The surface this binder covers is a patch of helices and short loops on a DUF4240 domain-containing protein from Gemmataceae. It mixes hydrophobic side chains with polar and charged ones, many of them acidic. The binder is a nanobody, numbered sequentially along its chain rather than by an antibody scheme.

Target sequence: MVNDDDVRVEFDPEREIPEWFWDRIDQGGHDPVRFLEVARQMDRTALAELIRLFDELANLFVHPPFRPPFPTLDAYLEDTGYWVLSQGKDFFHRVWQDPASFWDLKRRDVSVTLAEQSFQGIPDSVWAERFPDEDVPGHRQA

Starting nanobody: QVQLVESGGGLVQAGGSLRLSCAASGSISGAYLVGWYRQAPGKQRELVAAIVNGVHLYYADSVKGRFTLSRDNAKNTVYLQMNSLKPEDTAVYYCNVFMRTAYWGQGTQVTVSS

Predicted starting complex, target first:
Amino acid sequence: MVNDDDVRVEFDPEREIPEWFWDRIDQGGHDPVRFLEVARQMDRTALAELIRLFDELANLFVHPPFRPPFPTLDAYLEDTGYWVLSQGKDFFHRVWQDPASFWDLKRRDVSVTLAEQSFQGIPDSVWAERFPDEDVPGHRQA
Amino acid sequence: QVQLVESGGGLVQAGGSLRLSCAASGSISGAYLVGWYRQAPGKQRELVAAIVNGVHLYYADSVKGRFTLSRDNAKNTVYLQMNSLKPEDTAVYYCNVFMRTAYWGQGTQVTVSS
Repeated sequence: MVNDDDVRVEFDPEREIPEWFWDRIDQGGHDPVRFLEVARQMDRTALAELIRLFDELANLFVHPPFRPPFPTLDAYLEDTGYWVLSQGKDFFHRVWQDPASFWDLKRRDVSVTLAEQSFQGIPDSVWAERFPDEDVPGHRQA
Repeated sequence: QVQLVESGGGLVQAGGSLRLSCAASGSISGAYLVGWYRQAPGKQRELVAAIVNGVHLYYADSVKGRFTLSRDNAKNTVYLQMNSLKPEDTAVYYCNVFMRTAYWGQGTQVTVSS
């Protein structure tokens, strides 16, 4: 029997996720257009922090126990993570406490629903518009 | 990877209409933002209209009710129908697709004479 790593042992959302992140998500109101408007009003430093944190938090979901016991692409898990975060703090907390519920989100024809209410890529698109000579923060430092 | 070609710009009198087209060389169904920006001389580039996450329509306040964004997925083409044009709409219009990076068309000039 092999024990898998559990990302929740090393990451405590109550300590690690600042309230300003959830405030920004709440300003989006489950509406990607409203969130686009929120991002377009943020200054450079705030936007970079949002991009980095959003990506970092979504990436938590590519690890056990949110990674399912069957083959799954990291990109699918990361996309689902962005969608979960986009639903707000309470919804995130429910999924964080029940990893099996995360697996079911991906299985259903959720890609359409995820696109409709996900904030993924929206801050990044604002960065690319405003700072076209600079890489989007977060993924690669090389 | 994705090449964007705009068409449909030109000279039109105030009150007239134009339809811009942006043909993509490949699928853009997965883009986080697909839309149109414009830039007038001496001004910053402005987001005019966009499809956000595939289904949500954004319009700048200055064009609401006059411009309509649509797409034809079978042709990988995005359209901007511009009605009731004003001299203030004069600009170079750029098609934009954001996936992992931004892709831009070459721009098409729209000139609205009074």

Every structure here is a model, and every verdict on binding is a prediction computed from the modeled interface, not a measurement. Each variant is built on and compared with the baseline, the best design so far. Edits always name nanobody residues, and they carry forward only when a variant becomes the baseline.

## A charge in CDR3

What happens with Phe98→Glu, where the CDR3 ring lies against the target's Asp124, Ser125 and Ala128? The edit is expected to reduce affinity sharply. The model finds no convincing way to dock the variant. Glutamate probably suffers both from losing the ring and from bringing a negative charge near Asp124.

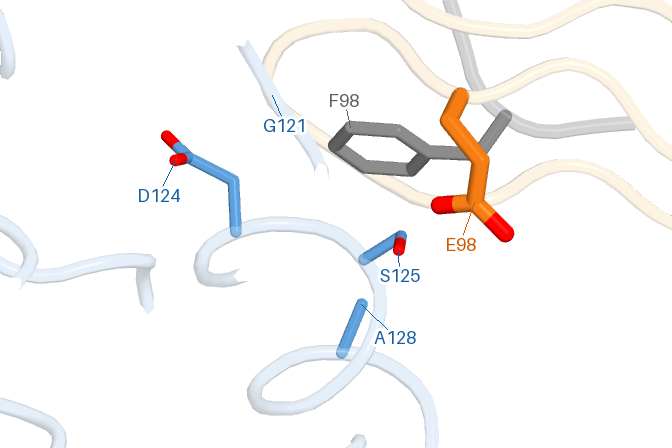
Phe98→Glu, with the old side chain in gray, the new one in orange, and target residues Gly121, Asp124, Ser125 and Ala128 in blue. Here and below, any dashes link polar atoms that lie close in one sampled model; some don't hold up in repeat predictions, and the text doesn't count them.

## Tryptophan in CDR1

The nanobody's Tyr32 hydrogen-bonds to target Gln120 and rests against Gln120 and Gly121. How does Tyr32→Trp fare? It gives a poorer predicted binder. Tryptophan touches the same residues without the hydrogen bond, and its extra bulk may fit this loop badly.

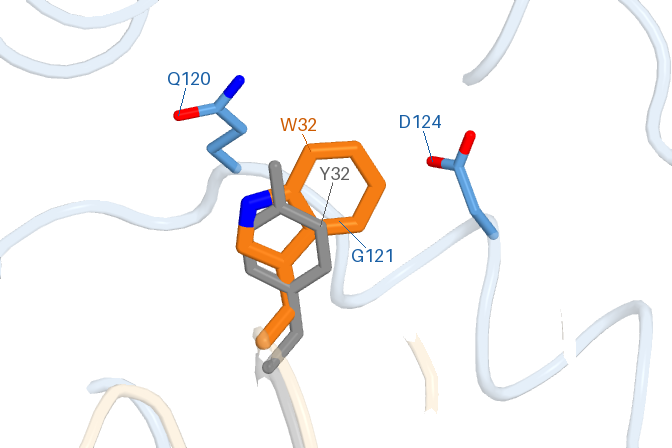
Tyr32→Trp beside target Gln120, Gly121 and Asp124.

## Positions 34 and 55

Val34 in CDR1 has no steady contact with the target, while Val55 in CDR2 leans on target Glu116. What do Val34→Met and Val55→Thr do together? They are expected to enhance affinity, and this variant becomes the baseline. Thr55 still meets Glu116, and Met34 makes no lasting contact either. The contacts explain neither the gain nor which edit supplies it.

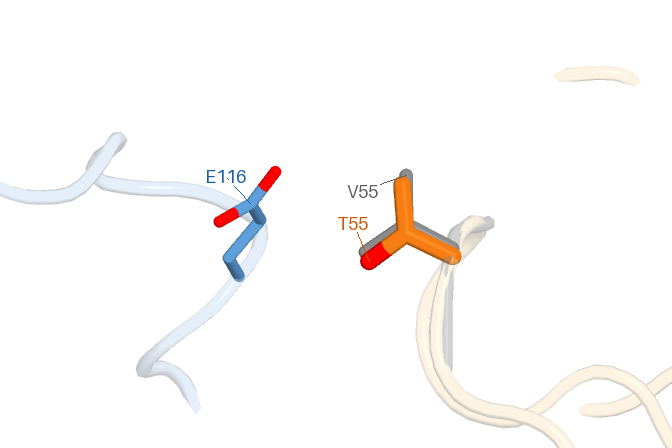
Val55→Thr beside target Glu116.

## Valine in CDR1

What about Tyr32→Val, which removes the ring that touches target Gln120 and Gly121, along with its hydrogen bond? The variant is a better predicted binder and becomes the baseline. Valine sits against Gly121 and Ile122. Elsewhere, the nanobody's Asn53 gains contact with target Glu116, and its Leu33 leaves target Ser125. A compact hydrophobic group beside Ile122 seems to be worth more than the hydrogen bond.

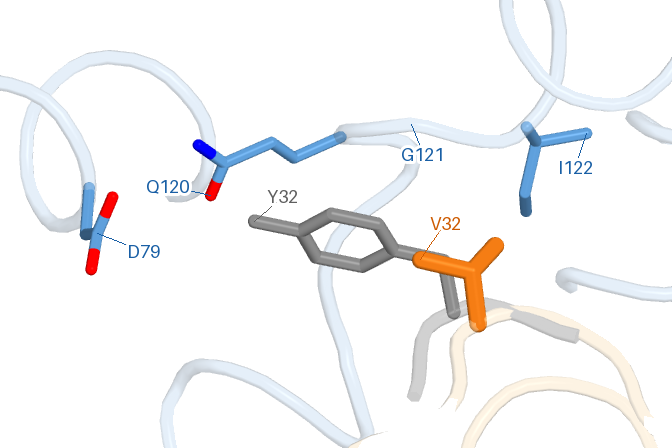
Tyr32→Val with target Gln120, Gly121 and Ile122.

## Two larger side chains

Leu57 in CDR2 only grazes target Val33, and Phe98 covers target Asp124, Ser125 and Ala128. What follows from Leu57→Phe with Phe98→Trp? The variant is a far poorer predicted binder. Phe57 still hardly reaches Val33, while Trp98 adds contact with target Val136 and a hydrogen bond to the Gly121 backbone. However, the nanobody's Asn53 loses its contact with target Glu116, and His56 its bond to that residue's backbone. The added bulk may shift CDR2, though neither edit can be blamed alone.

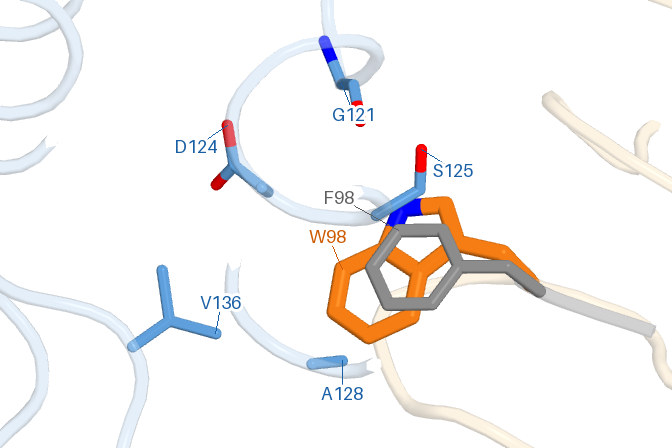
Phe98→Trp with target Gly121, Asp124, Ser125, Ala128 and Val136.

## Isoleucine in CDR3

Phe98→Ile keeps a hydrophobic side chain opposite target Asp124, Ser125 and Ala128, but how much does shape matter? The edit is expected to reduce affinity greatly, and no reliable bound arrangement emerges. A short, branched group probably cannot cover the helix as a flat ring does.

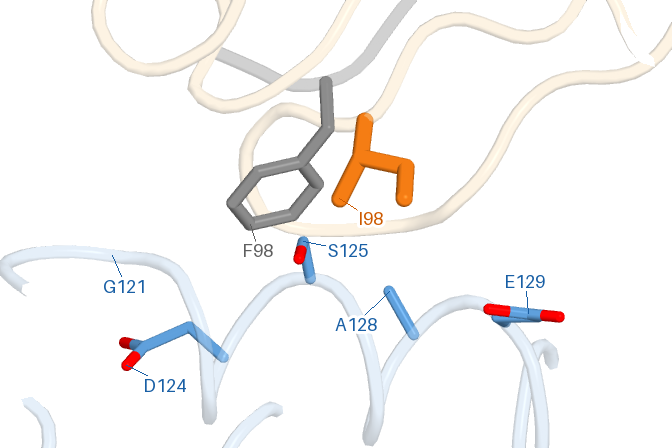
Phe98→Ile opposite target Asp124, Ser125, Ala128 and Glu129.

## Lysine in CDR2

In the baseline, Asn53 touches target Glu116 and hydrogen-bonds to the backbone of Ala115 and Ser118. What does Asn53→Lys bring? It is expected to enhance affinity, so it joins the baseline. Lysine gives up those bonds for one to the Gln120 backbone, and lies along target Pro32, Glu116, Ser118 and Ile122. Its long chain likely fills more of the interface. The positive charge may also suit this acidic region, although no salt bridge appears.

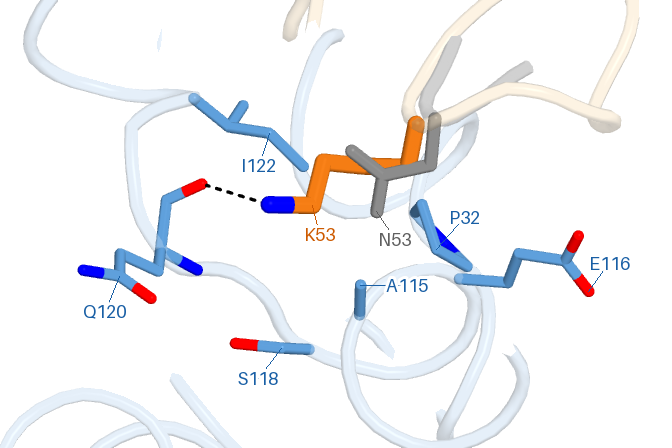
Asn53→Lys among target Pro32, Ala115, Glu116, Ser118, Gln120 and Ile122.

## A hydroxyl in CDR3

What does Phe98→Tyr do to the ring's seat on target Asp124, Ser125 and Ala128? Predicted affinity is about the same, so the baseline keeps phenylalanine. Tyrosine covers the same residues and gains no hydrogen bond. The ring appears to do the work, with the hydroxyl merely tolerated.

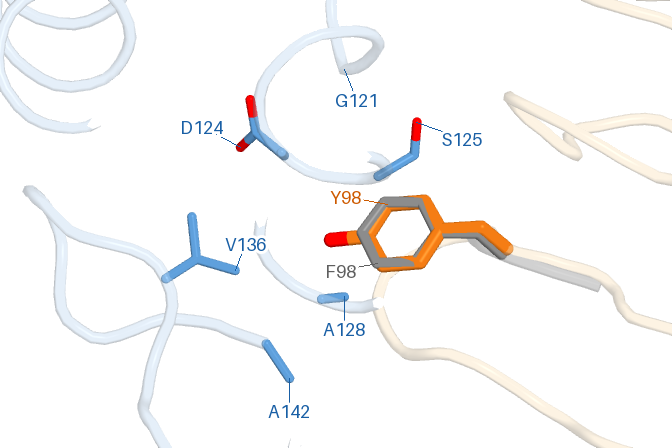
Phe98→Tyr with target Asp124, Ser125, Ala128 and Val136.

## Asparagine at 56

His56 in CDR2 touches target Pro32 and hydrogen-bonds to the backbone of Glu116. Does His56→Asn make a difference? It is expected to leave affinity essentially unchanged, and histidine stays. Asparagine reproduces both interactions, suggesting that a modest polar group serves here with or without a ring.

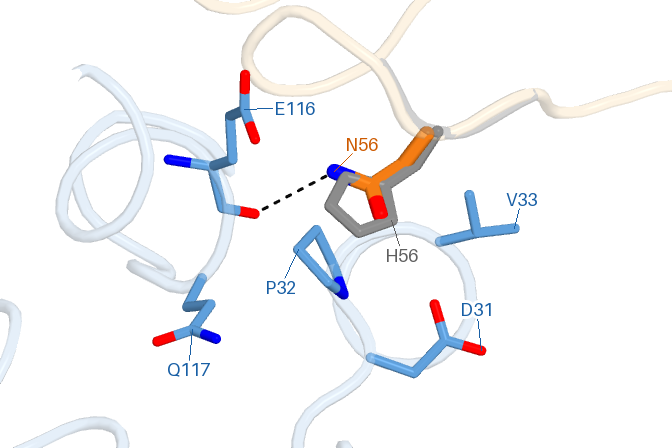
His56→Asn near target Pro32, Val33 and Glu116.

## Serine at 55

Thr55 rests against target Glu116, so what comes of removing its methyl group with Thr55→Ser? The variant is a comparable predicted binder and is not adopted. Serine keeps the contact and adds a hydrogen bond to Glu116. Such a bond may gain little because both partners can bond to water instead.

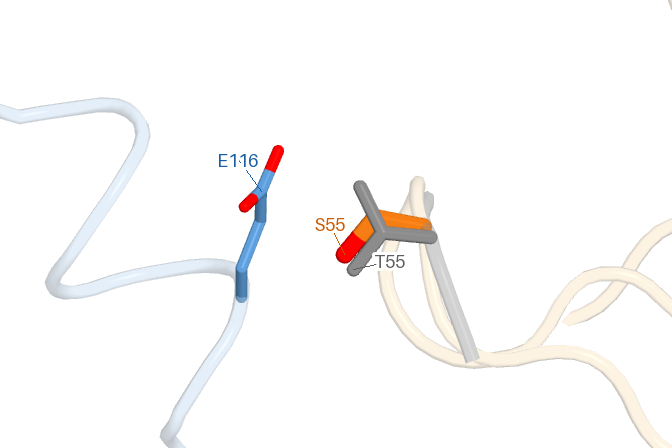
Thr55→Ser beside target Glu116.

## Serine at 58, leucine at 98

Tyr58 in CDR2 spans target Val33, Leu36 and Glu37, while Phe98 lies on target Asp124, Ser125 and Ala128. How do Tyr58→Ser and Phe98→Leu perform together? Far less well: the pair is expected to reduce affinity steeply. Ser58 just brushes Val33, Leu98 meets only Ser125 and Glu129, and the nanobody's Leu33 loses target Leu36. Thinner packing at both sites is the likely cause, but this variant cannot apportion the loss.

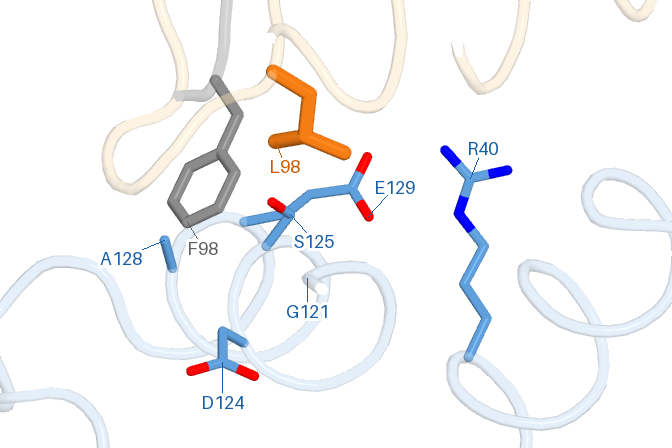
Phe98→Leu with target Asp124, Ser125, Ala128 and Glu129.

## Valine at 55

What if Thr55→Val restores the starting residue beside target Glu116? Predicted affinity barely moves, and threonine remains. Valine makes the same contact, so the position seems indifferent among these small side chains. That hints that Met34 supplied the earlier gain, perhaps by supporting the nanobody's own structure, though the baseline has changed since then.

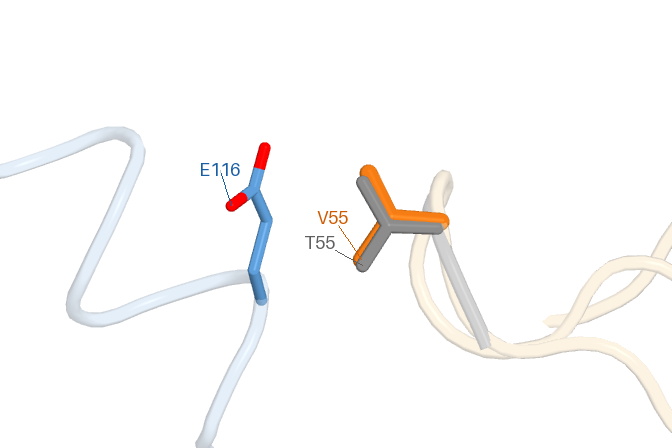
Thr55→Val beside target Glu116.

## Positions 32 and 52

The nanobody's Val32 touches target Gly121 and Ile122, and its Val52, in CDR2, touches target Pro32, Val33 and Ile122. What is the effect of Val32→Ile with Val52→Thr? The result is a much poorer predicted binder, which the model cannot place with confidence. Isoleucine may crowd the loop, or threonine may bury a hydroxyl among hydrophobic groups. Either edit, or both, could be responsible.

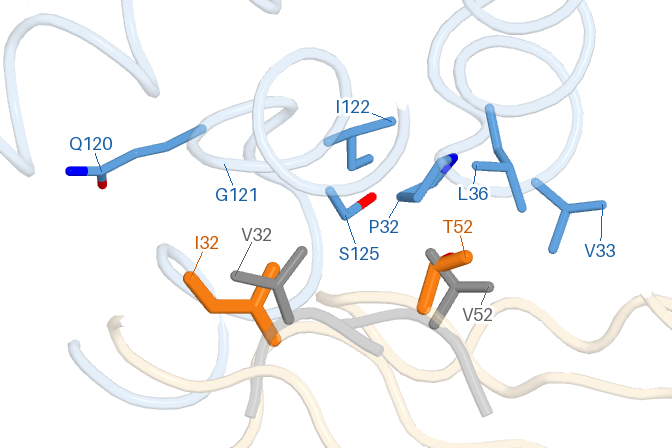
Val52→Thr and Val32→Ile, laid onto the baseline's pose, with target Pro32, Val33, Gly121 and Ile122.

## Asparagine at 58, tyrosine at 98

Tyr58 covers target Val33, Leu36 and Glu37, and Phe98 covers target Asp124, Ser125 and Ala128. Where does Tyr58→Asn with Phe98→Tyr lead? It is expected to reduce affinity substantially. Tyr98 holds the ring's contacts, but Asn58 reaches only Val33. Since Phe98→Tyr alone made little difference on this same baseline, the loss most likely comes from position 58.

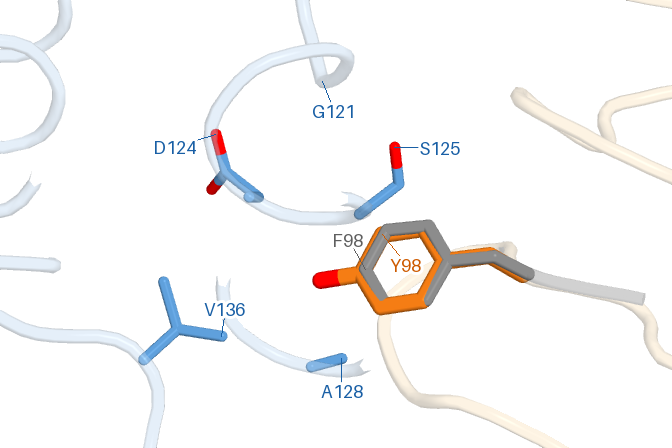
Phe98→Tyr against target Asp124, Ser125 and Ala128.

## Histidine at 53

Lys53 runs along target Pro32, Glu116, Ser118 and Ile122 and bonds to the Gln120 backbone. How does Lys53→His compare? It makes a poorer predicted binder. Histidine bonds to the backbone of both Ser118 and Gln120, but its packing shrinks to Ile122. As with asparagine, backbone hydrogen bonds apparently do not make up for lysine's reach and charge.

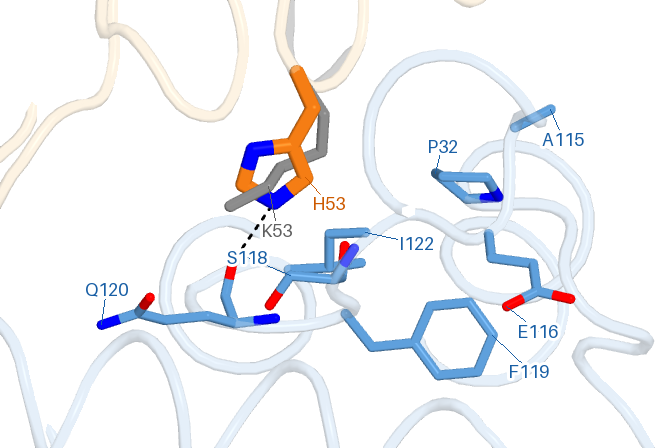
Lys53→His among target Pro32, Glu116, Ser118, Gln120 and Ile122.

## Leucine in CDR1

With the nanobody's Val32 set against target Gly121 and Ile122, what does an extra carbon do in Val32→Leu? The edit is expected to reduce affinity. Leucine touches the same pair, but the nanobody's framework residue Tyr37 loses its hydrogen bond to target Glu129. The longer side chain may nudge the whole binder, consistent with valine also outdoing tyrosine here.

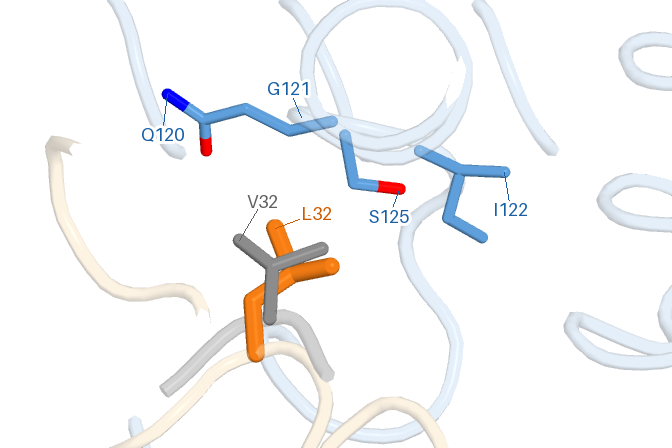
Val32→Leu with target Gln120, Gly121, Ile122 and Ser125.

## Leucine in CDR3

What does Phe98→Leu do by itself, replacing the ring on target Asp124, Ser125 and Ala128? This variant is a far poorer predicted binder. Leucine retains only Ser125, and distant contacts go too: the nanobody's Leu33, Leu47 and Tyr58 lose target Leu36, Arg40 and Glu37, respectively. The ring therefore seems to help seat the entire nanobody.

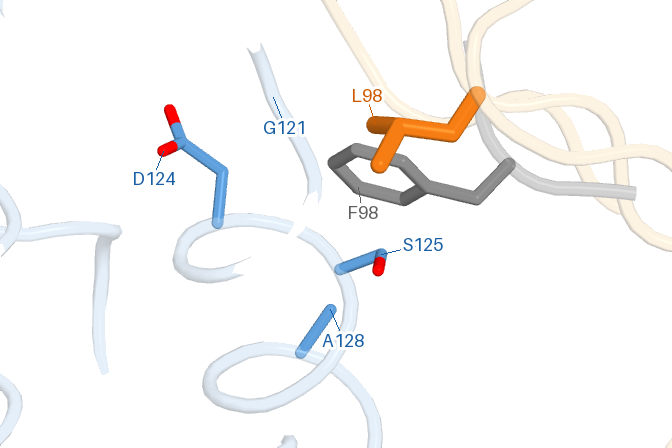
Phe98→Leu opposite target Gly121, Asp124, Ser125 and Ala128.

## Isoleucine at 58

Tyr58 stretches across target Val33, Leu36 and Glu37, so how does the hydrophobic swap Tyr58→Ile fare? It is expected to reduce affinity. Isoleucine reaches only Val33. The nanobody's His56 also picks up that residue, but its Leu33, Leu47 and Val52 lose target Leu36, Arg40 and Pro32, respectively. Like serine and asparagine, isoleucine probably lacks the breadth to cover this helix.

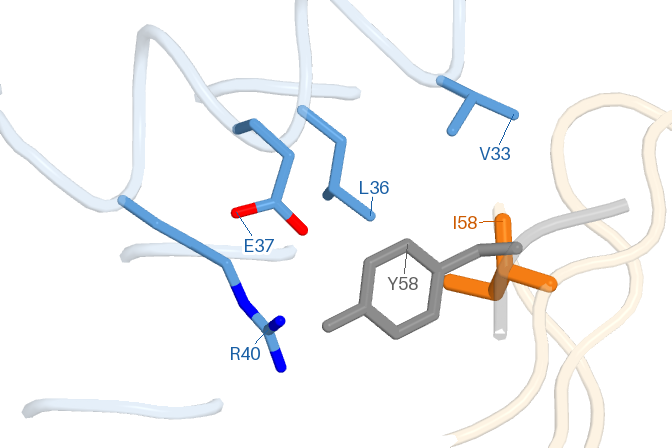
Tyr58→Ile with target Val33, Leu36, Glu37 and Arg40.

## What the target asks of a binder

The best design carries Tyr32→Val, Val34→Met, Asn53→Lys and Val55→Thr. It is a far better predicted binder than the starting nanobody, and its interface is modeled with confidence.

Final nanobody: QVQLVESGGGLVQAGGSLRLSCAASGSISGAVLMGWYRQAPGKQRELVAAIVKGTHLYYADSVKGRFTLSRDNAKNTVYLQMNSLKPEDTAVYYCNVFMRTAYWGQGTQVTVSS

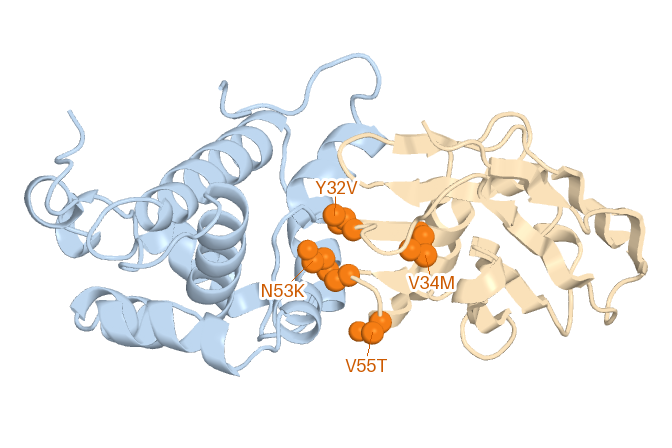
The whole final complex, with the target in pale blue, the binder in pale orange, and side chains that differ from the start as orange spheres.

The predictions favor an aromatic ring on each of two target helices: phenylalanine or tyrosine at nanobody position 98, over Asp124, Ser125 and Ala128, and tyrosine at 58, over Val33, Leu36 and Glu37. Around target Ile122, they favor a compact valine at nanobody position 32 and a long, positive lysine at 53. The hydrophobic Val52 and the noncontacting Met34 are sensible to keep, though neither is tested alone.

Nanobody position 55 accepts valine, threonine or serine, and 56 accepts histidine or asparagine. The nanobody's Leu33 and framework residues Tyr37, Arg45 and Leu47, never edited, complete the interface against target Leu36, Glu129 and Arg40.

The predictions argue against an acidic or aliphatic residue at nanobody position 98, a smaller one at 58 or 53, and extra bulk at 32. On this surface, they favor side chains that fit and cover the target over those that simply add hydrogen bonds.